Target, a DUF2321 domain-containing protein from Megamonas: MCEKSYETAQICENGHIITIRYNSEKHEQEHFCSKCGTKTFTECKYCHEPIKGSLVIKSRSLNLISGYYDDYASPYEIETKHYDEYFKMPYYCYNCGKPYPWTEALLTETSELIDLMSELTTEQKNELKKYIPNIIVEKSSTKSSAIKISKLLKPVEKSLVDALMSTLSGKVVESALSFLPW

Starting design, a 64-residue minibinder: QNPYERRARALILLAVSAEQSGKMSGSKLRRLINIILRRIGRLSPRSQRSVSRFAARQMRRARQ

Computed backbone of the complex, before any changes:
Amino acid sequence: MCEKSYETAQICENGHIITIRYNSEKHEQEHFCSKCGTKTFTECKYCHEPIKGSLVIKSRSLNLISGYYDDYASPYEIETKHYDEYFKMPYYCYNCGKPYPWTEALLTETSELIDLMSELTTEQKNELKKYIPNIIVEKSSTKSSAIKISKLLKPVEKSLVDALMSTLSGKVVESALSFLPW
Amino acid sequence: QNPYERRARALILLAVSAEQSGKMSGSKLRRLINIILRRIGRLSPRSQRSVSRFAARQMRRARQ
């Protein structure tokens, strides 16, 4: 019988991962991020649900030793834990759907850069802002959003495009990377 | 030394060059630099001061 559960993740305001096994890796815990000094979080700031860390798979088996006549025999449970090595940065709380602090920071910075793009109309700026979330989390609209972002950015001055791409660097899902103007 | 500082400095150079060639207004340049500085300041106040001094030097050189 296998049981699946999640450890808690601890992540700073800038999205640096402190630990994905907060409950079991107590020595790794940091009140403030050692890389950037910002506060760390273990739960959604809106609904307080723990941030999902690594997946833990627990298997329980009964170790039976033979016979009623074996005075040293005692059944006991053996618990085996397996931790999933892969961790994807979560951007939205799975419980309430609201953005995590590093997501808010990212979306705010991209929005500020987009507002500087005087080559775009207000409607085009709003479209561009709408597409950005679709390339940081994999969705059915991820590829089309990346293509539309690239088209909207064509008339925009290069330093602004490069600033936006720098803000997004390392945060864009794999399927969208080749469509963007890096 | 810091890769975040190197990237910020590269962006500032590109933006100053764009302003010198007329592709970006001076007010837009200052707004973009402030966004860059705010981002780097989240990483480290020391990095922000270093990049801020660099930006000021580049803008001064562009005016001369």
């Amino acid at each position: 019988m296998c049981e699946k559960s999640y450890e808690t993740a601890q992540i700073c305001e800038n999205g640096h991962i402190i630990t994905i096994r907060y409950n079991s890796e107590k020595h790794e815990q940091e009140h403030f991020c050692s890389k950037c000094g910002t506060k760390t979080f273990t739960e959604c700031k809106y609904c307080h649900e723990p941030i999902k860390g690594s997946l833990v798979i627990k298997s329980r088996s009964l170790n039976l030793i033979s016979g009623y006549y074996d005075d040293y025999a005692s059944p006991y449970e053996i618990e085996t834990k397996h931790y999933d090595e892969y961790f994807k940065m979560p951007y939205y709380c799975y419980n309430c759907g609201k953005p995590y602090p590093w997501t808010e920071a990212l979306l705010t910075e991209t929005s500020e850069l987009i507002d500087l793009m005087s080559e775009l109309t207000t409607e085009q700026k709003n479209e561009l802002k709408k597409y950005i979330p679709n390339i940081i989390v994999e969705k059915s609209s991820t590829k089309s959003s990346a293509i539309k972002i690239s088209k909207l950015l064509k008339p925009v001055e290069k330093s602004l495009v490069d600033a936006l791409m720098s803000t997004l660097s390392g945060k864009v899902v794999e399927s969208a990377l080749s469509f963007l103007p890096w | 030394q810091n890769p975040y500082e190197r990237r910020a400095r590269a962006l500032i150079l590109l933006a100053v060059s764009a302003e010198q060639s007329g592709k970006m207004s001076g007010s837009k340049l200052r707004r973009l630099i402030n966004i860059i500085l705010r981002r780097i300041g989240r990483l480290s106040p020391r990095s922000q001061r270093s990049v801020s001094r660099f930006a000021a030097r580049q803008m001064r050189r562009a005016r001369q």

The site spans two helical stretches of the target, A105 to L116 and K158 to T167, along with loop residues N14, H16, K35, C36, S118 and E157. It combines a nonpolar patch (L113, L116, L160, A163) with several acidic side chains. All structures and outcomes here are computed, not measured, and real binding may differ. Each mutation is made in the binder and compared with the parent, the best design up to that point.

The first mutation, R38N, replaces a helix 2 arginine that forms a salt bridge with target E112. Predicted affinity is much lower, and the mutant cannot be placed reliably on the target. Asparagine is short and neutral, so the loss of the charge pair is the likely cause.

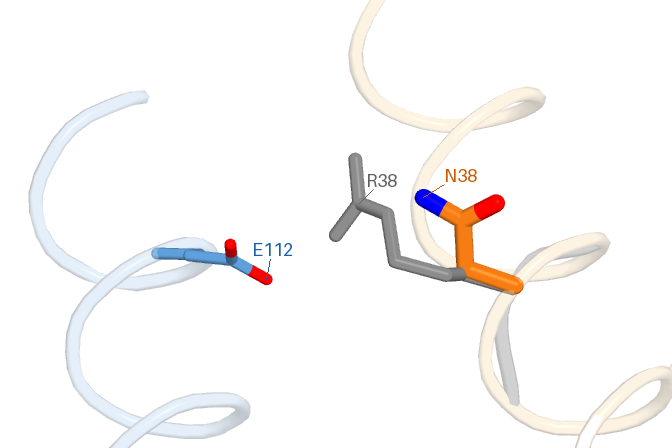
R38N overlaid on the parent's pose near target E112, with the old side chain gray, the new one orange and target residues blue, as in all close-ups. Each close-up shows one of several predicted models, with close polar atoms joined by dashes; a bond that most other predictions lack is treated as absent in the text.

K23Y changes a loop lysine that rests against target E157. The mutation is computed to be strongly unfavorable, with no dependable binding mode. A flexible, positive side chain probably suits this acidic neighbor better than a bulky, neutral ring.

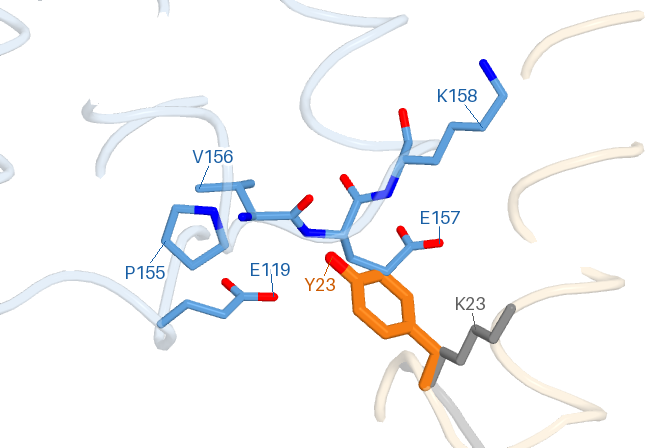
K23Y overlaid on the parent's pose, with target E157 and its neighbors.

I35A shortens a helix 2 residue that contacts target E112, L113 and L116. Predicted affinity falls sharply, and the mutant's position becomes uncertain. A single methyl group presumably cannot cover the leucines as isoleucine does.

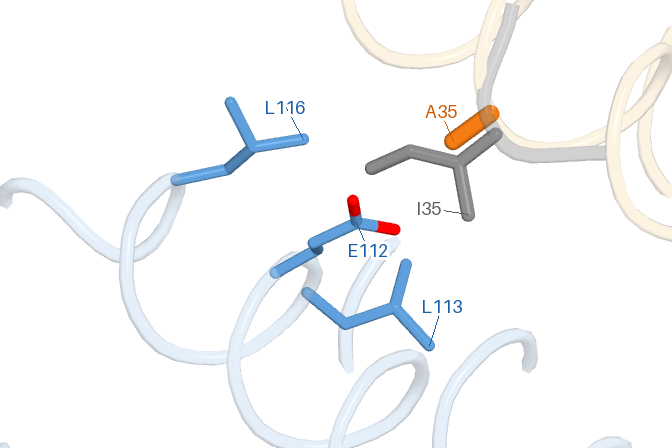
I35A overlaid on the parent's pose, with target E112, L113 and L116.

In the binder's loop, M24R replaces a methionine that only grazes target E157, S159 and L160. This is computed to be highly unfavorable, leaving no well-defined complex. Such light contacts explain little, though a charge may be hard to accommodate beside L160.

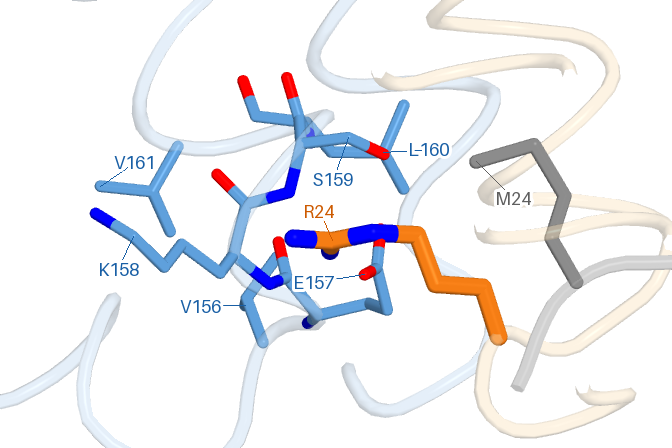
M24R overlaid on the parent's pose, with target V156 through V161.

L32D alters the helix 2 leucine that lies against target L116 and L160. The mutant has far lower predicted affinity and no reliable placement. Aspartate gives up water at a high cost, and these leucines offer no polar partner in return, which probably accounts for the result.

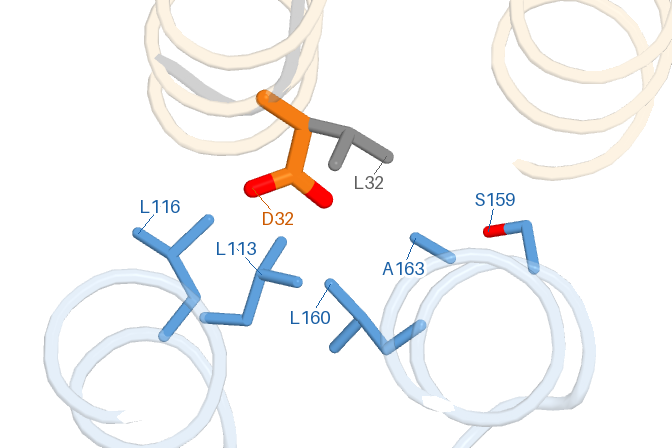
L32D overlaid on the parent's pose, with target L113, L116, S159, L160 and A163.

On helix 1, R7T replaces an arginine that touches target S166. Predicted affinity is much lower. The threonine makes no lasting contact and the binder shifts, separating binder L14 from target S159 and D162, and binder L32 from target L116. The long arginine may help hold the whole helix in position.

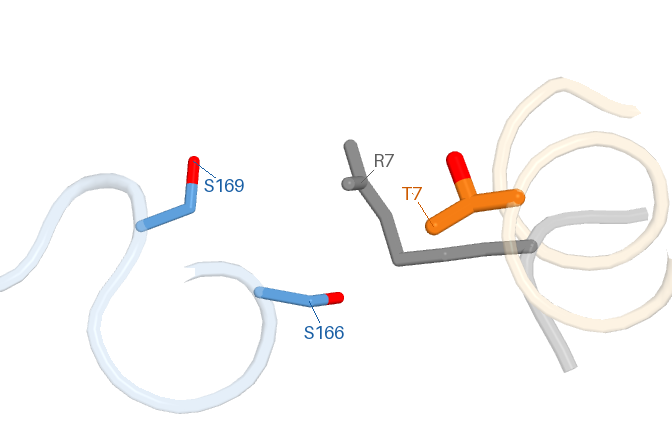
R7T with target S166 and S169.

L14E changes a helix 1 leucine that contacts target K158, S159 and D162. The mutation is computed to be favorable, and this mutant becomes the parent. The glutamate still touches S159 and D162, despite sharing the charge of D162, while binder R39 loses its hydrogen bond to target T167. These contacts do not explain the gain, although a polar side chain may suit so polar a surface, and the positive K158 is nearby.

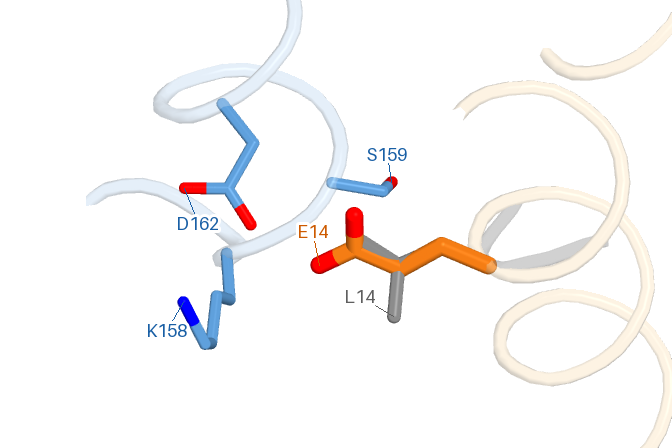
L14E with target K158, S159 and D162.

A18L enlarges a helix 1 alanine that lightly brushes target E157 and S159. Predicted affinity drops far below that of the parent, and the docking is uncertain. The light contact may mark a narrow gap with too little room for leucine.

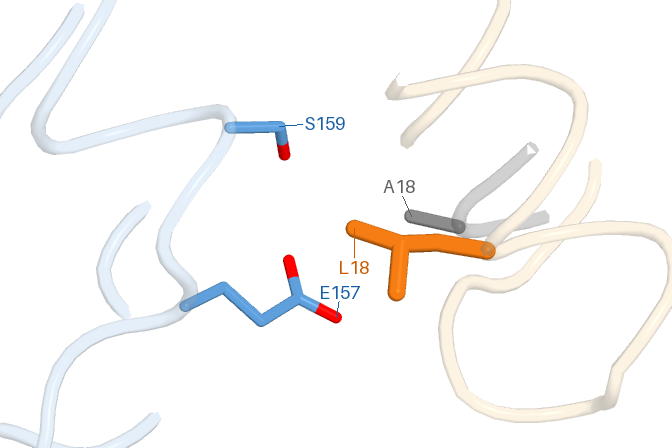
A18L with target E157 and S159.

L11Y replaces the helix 1 leucine that sits against target D162 and A163. It is computed to be very unfavorable, and no trustworthy arrangement emerges. Tyrosine's longer, rigid side chain probably fits poorly where the helices approach each other.

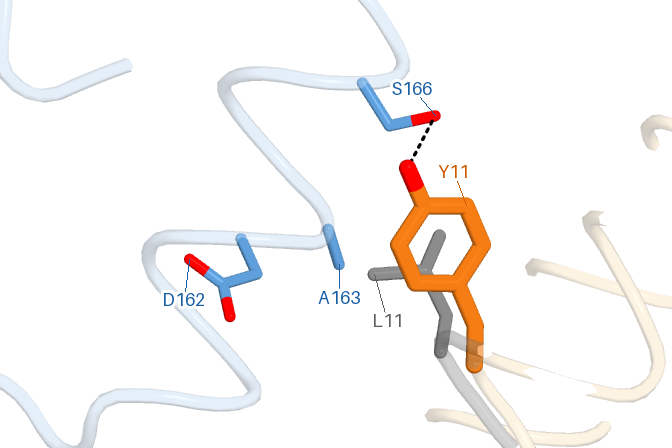
L11Y with target D162, A163 and S166.

A15L changes another helix 1 alanine, this one in marginal contact with target S159. The mutant has much lower predicted affinity and an ill-defined position. As at position 18, the extra bulk may keep the helix from lying close to the target.

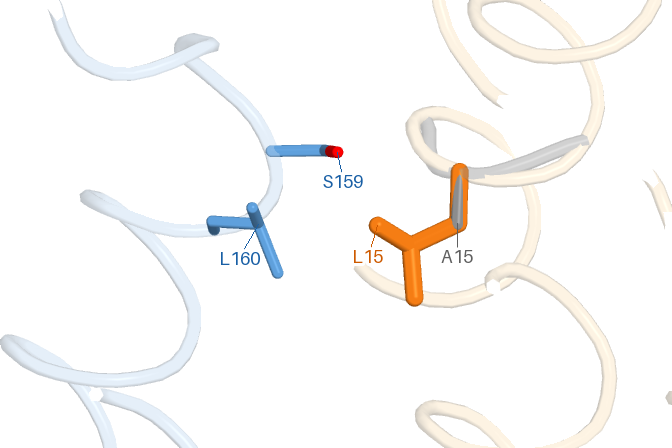
A15L overlaid on the parent's pose, with target S159 and L160.

R7E returns to the arginine that touches target S166, this time reversing its charge. The change is computed to be strongly unfavorable, and the complex is poorly defined. Since neutral threonine also fares badly, repulsion cannot be the whole explanation. Arginine's reach, its positive charge or both seem to matter.

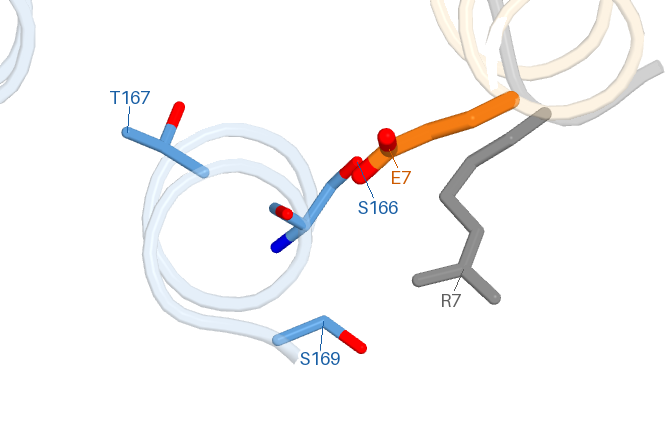
R7E overlaid on the parent's pose, with target S166, T167 and S169.

R42E alters a helix 2 arginine that forms a salt bridge with target E109 and hydrogen-bonds through its backbone to target N14. Predicted affinity is lower. The glutamate touches N14 but now faces a like charge in E109, the probable source of the penalty. Elsewhere, binder M24, K28 and R39 gain contacts, while R7 loses target S166, and L32 and I35 lose target L116.

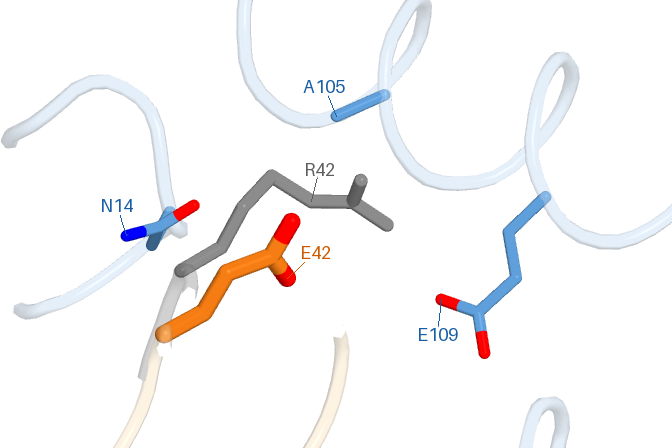
R42E with target N14, A105 and E109.

E14D removes one methylene from the binder glutamate that touches target S159 and D162. This is computed to be unfavorable. Aspartate loses those close contacts yet keeps its charge near D162, and new contacts from binder Y4 to target H16 and binder K23 to target E157 do not compensate. Glutamate's advantage therefore seems to depend on length as well as polarity.

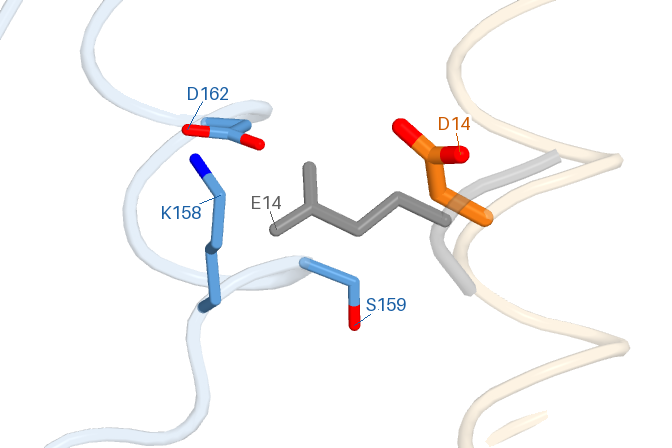
E14D with target K158, S159 and D162.

L43E replaces a helix 2 leucine that only skims target N14, H16, K35 and C36. Predicted affinity is higher, so the double mutant L14E+L43E becomes the parent. The glutamate forms a hydrogen bond with target H16, and binder K28 gains contact with target L116. The likely benefit is that a little-used nonpolar side chain gives way to one that can pair with these polar loops.

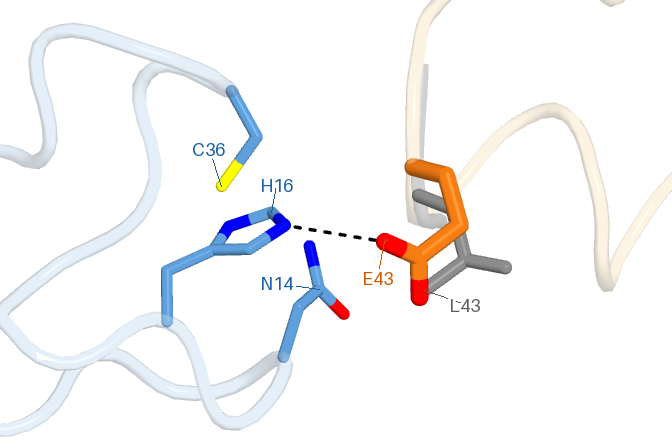
L43E with target N14, H16 and C36.

K28Q changes a helix 2 lysine that lies against target L116 and hydrogen-bonds to that residue's backbone and to target S118. The mutation is computed to be roughly neutral, and the parent is retained. Glutamine keeps both hydrogen bonds, though it and binder L32 lose their packing against L116, and binder K23 picks up target E157. Hydrogen bonding appears to matter more here than charge.

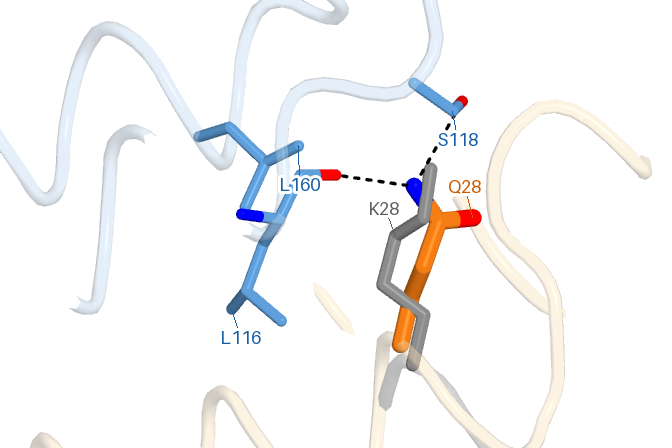
K28Q with target L116, S118 and L160.

A56E changes a helix 3 alanine that has no persistent contact with the target. Predicted affinity is essentially unchanged, and the mutation is not carried forward. The glutamate also makes no lasting contact, which probably explains the indifference.

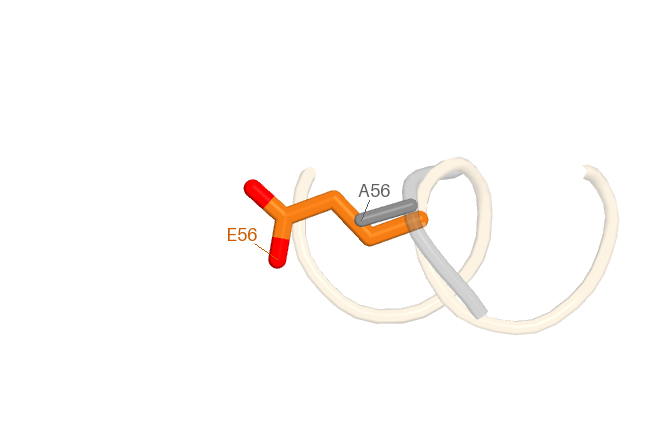
A56E, with no target residue close enough to be drawn.

The best design is L14E+L43E: QNPYERRARALILEAVSAEQSGKMSGSKLRRLINIILRRIGRESPRSQRSVSRFAARQMRRARQ

Its predicted affinity is much higher than that of the starting design, and its interface is modelled with confidence. In this complex, binder E14 forms a salt bridge with target K158, which may help offset the nearby D162. Binder R39 pairs with target E109 and hydrogen-bonds to the backbone of target S166.

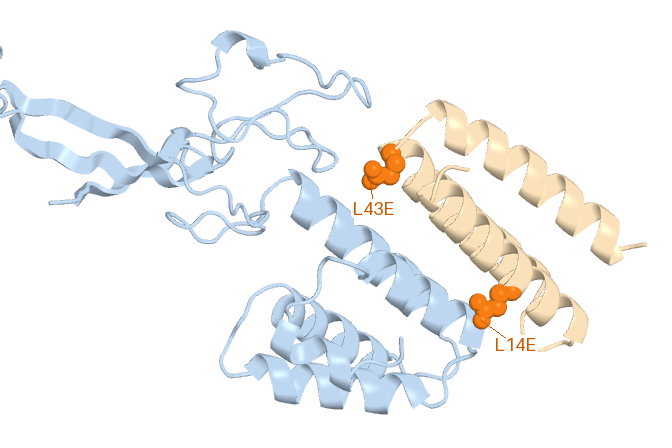
The final complex, with the target pale blue, the binder pale orange and the side chains of mutations L14E and L43E as orange spheres.

Against this target, the predictions favor a nonpolar center bordered by well-matched polar groups. Binder L32 and I35, joined by M24, cover the patch formed by target L113, L116 and L160, while binder L11 fits against target D162 and A163. Arginines at binder positions 38 and 42 pair with target E112 and E109, and R7 reaches target S166. Lysine is preferred to tyrosine at 23, near target E157. Glutamate is favored at 14, beside target K158, and at 43, beside target H16. Position 28 accepts either lysine or glutamine as a hydrogen-bond donor.

The predictions disfavor putting charge on the leucine patch, shrinking I35, replacing these arginines with shorter neutral or acidic residues, and shortening E14. They also disfavor added bulk at binder positions 11, 15 and 18, where leucine and two alanines appear to let helix 1 lie close to the target.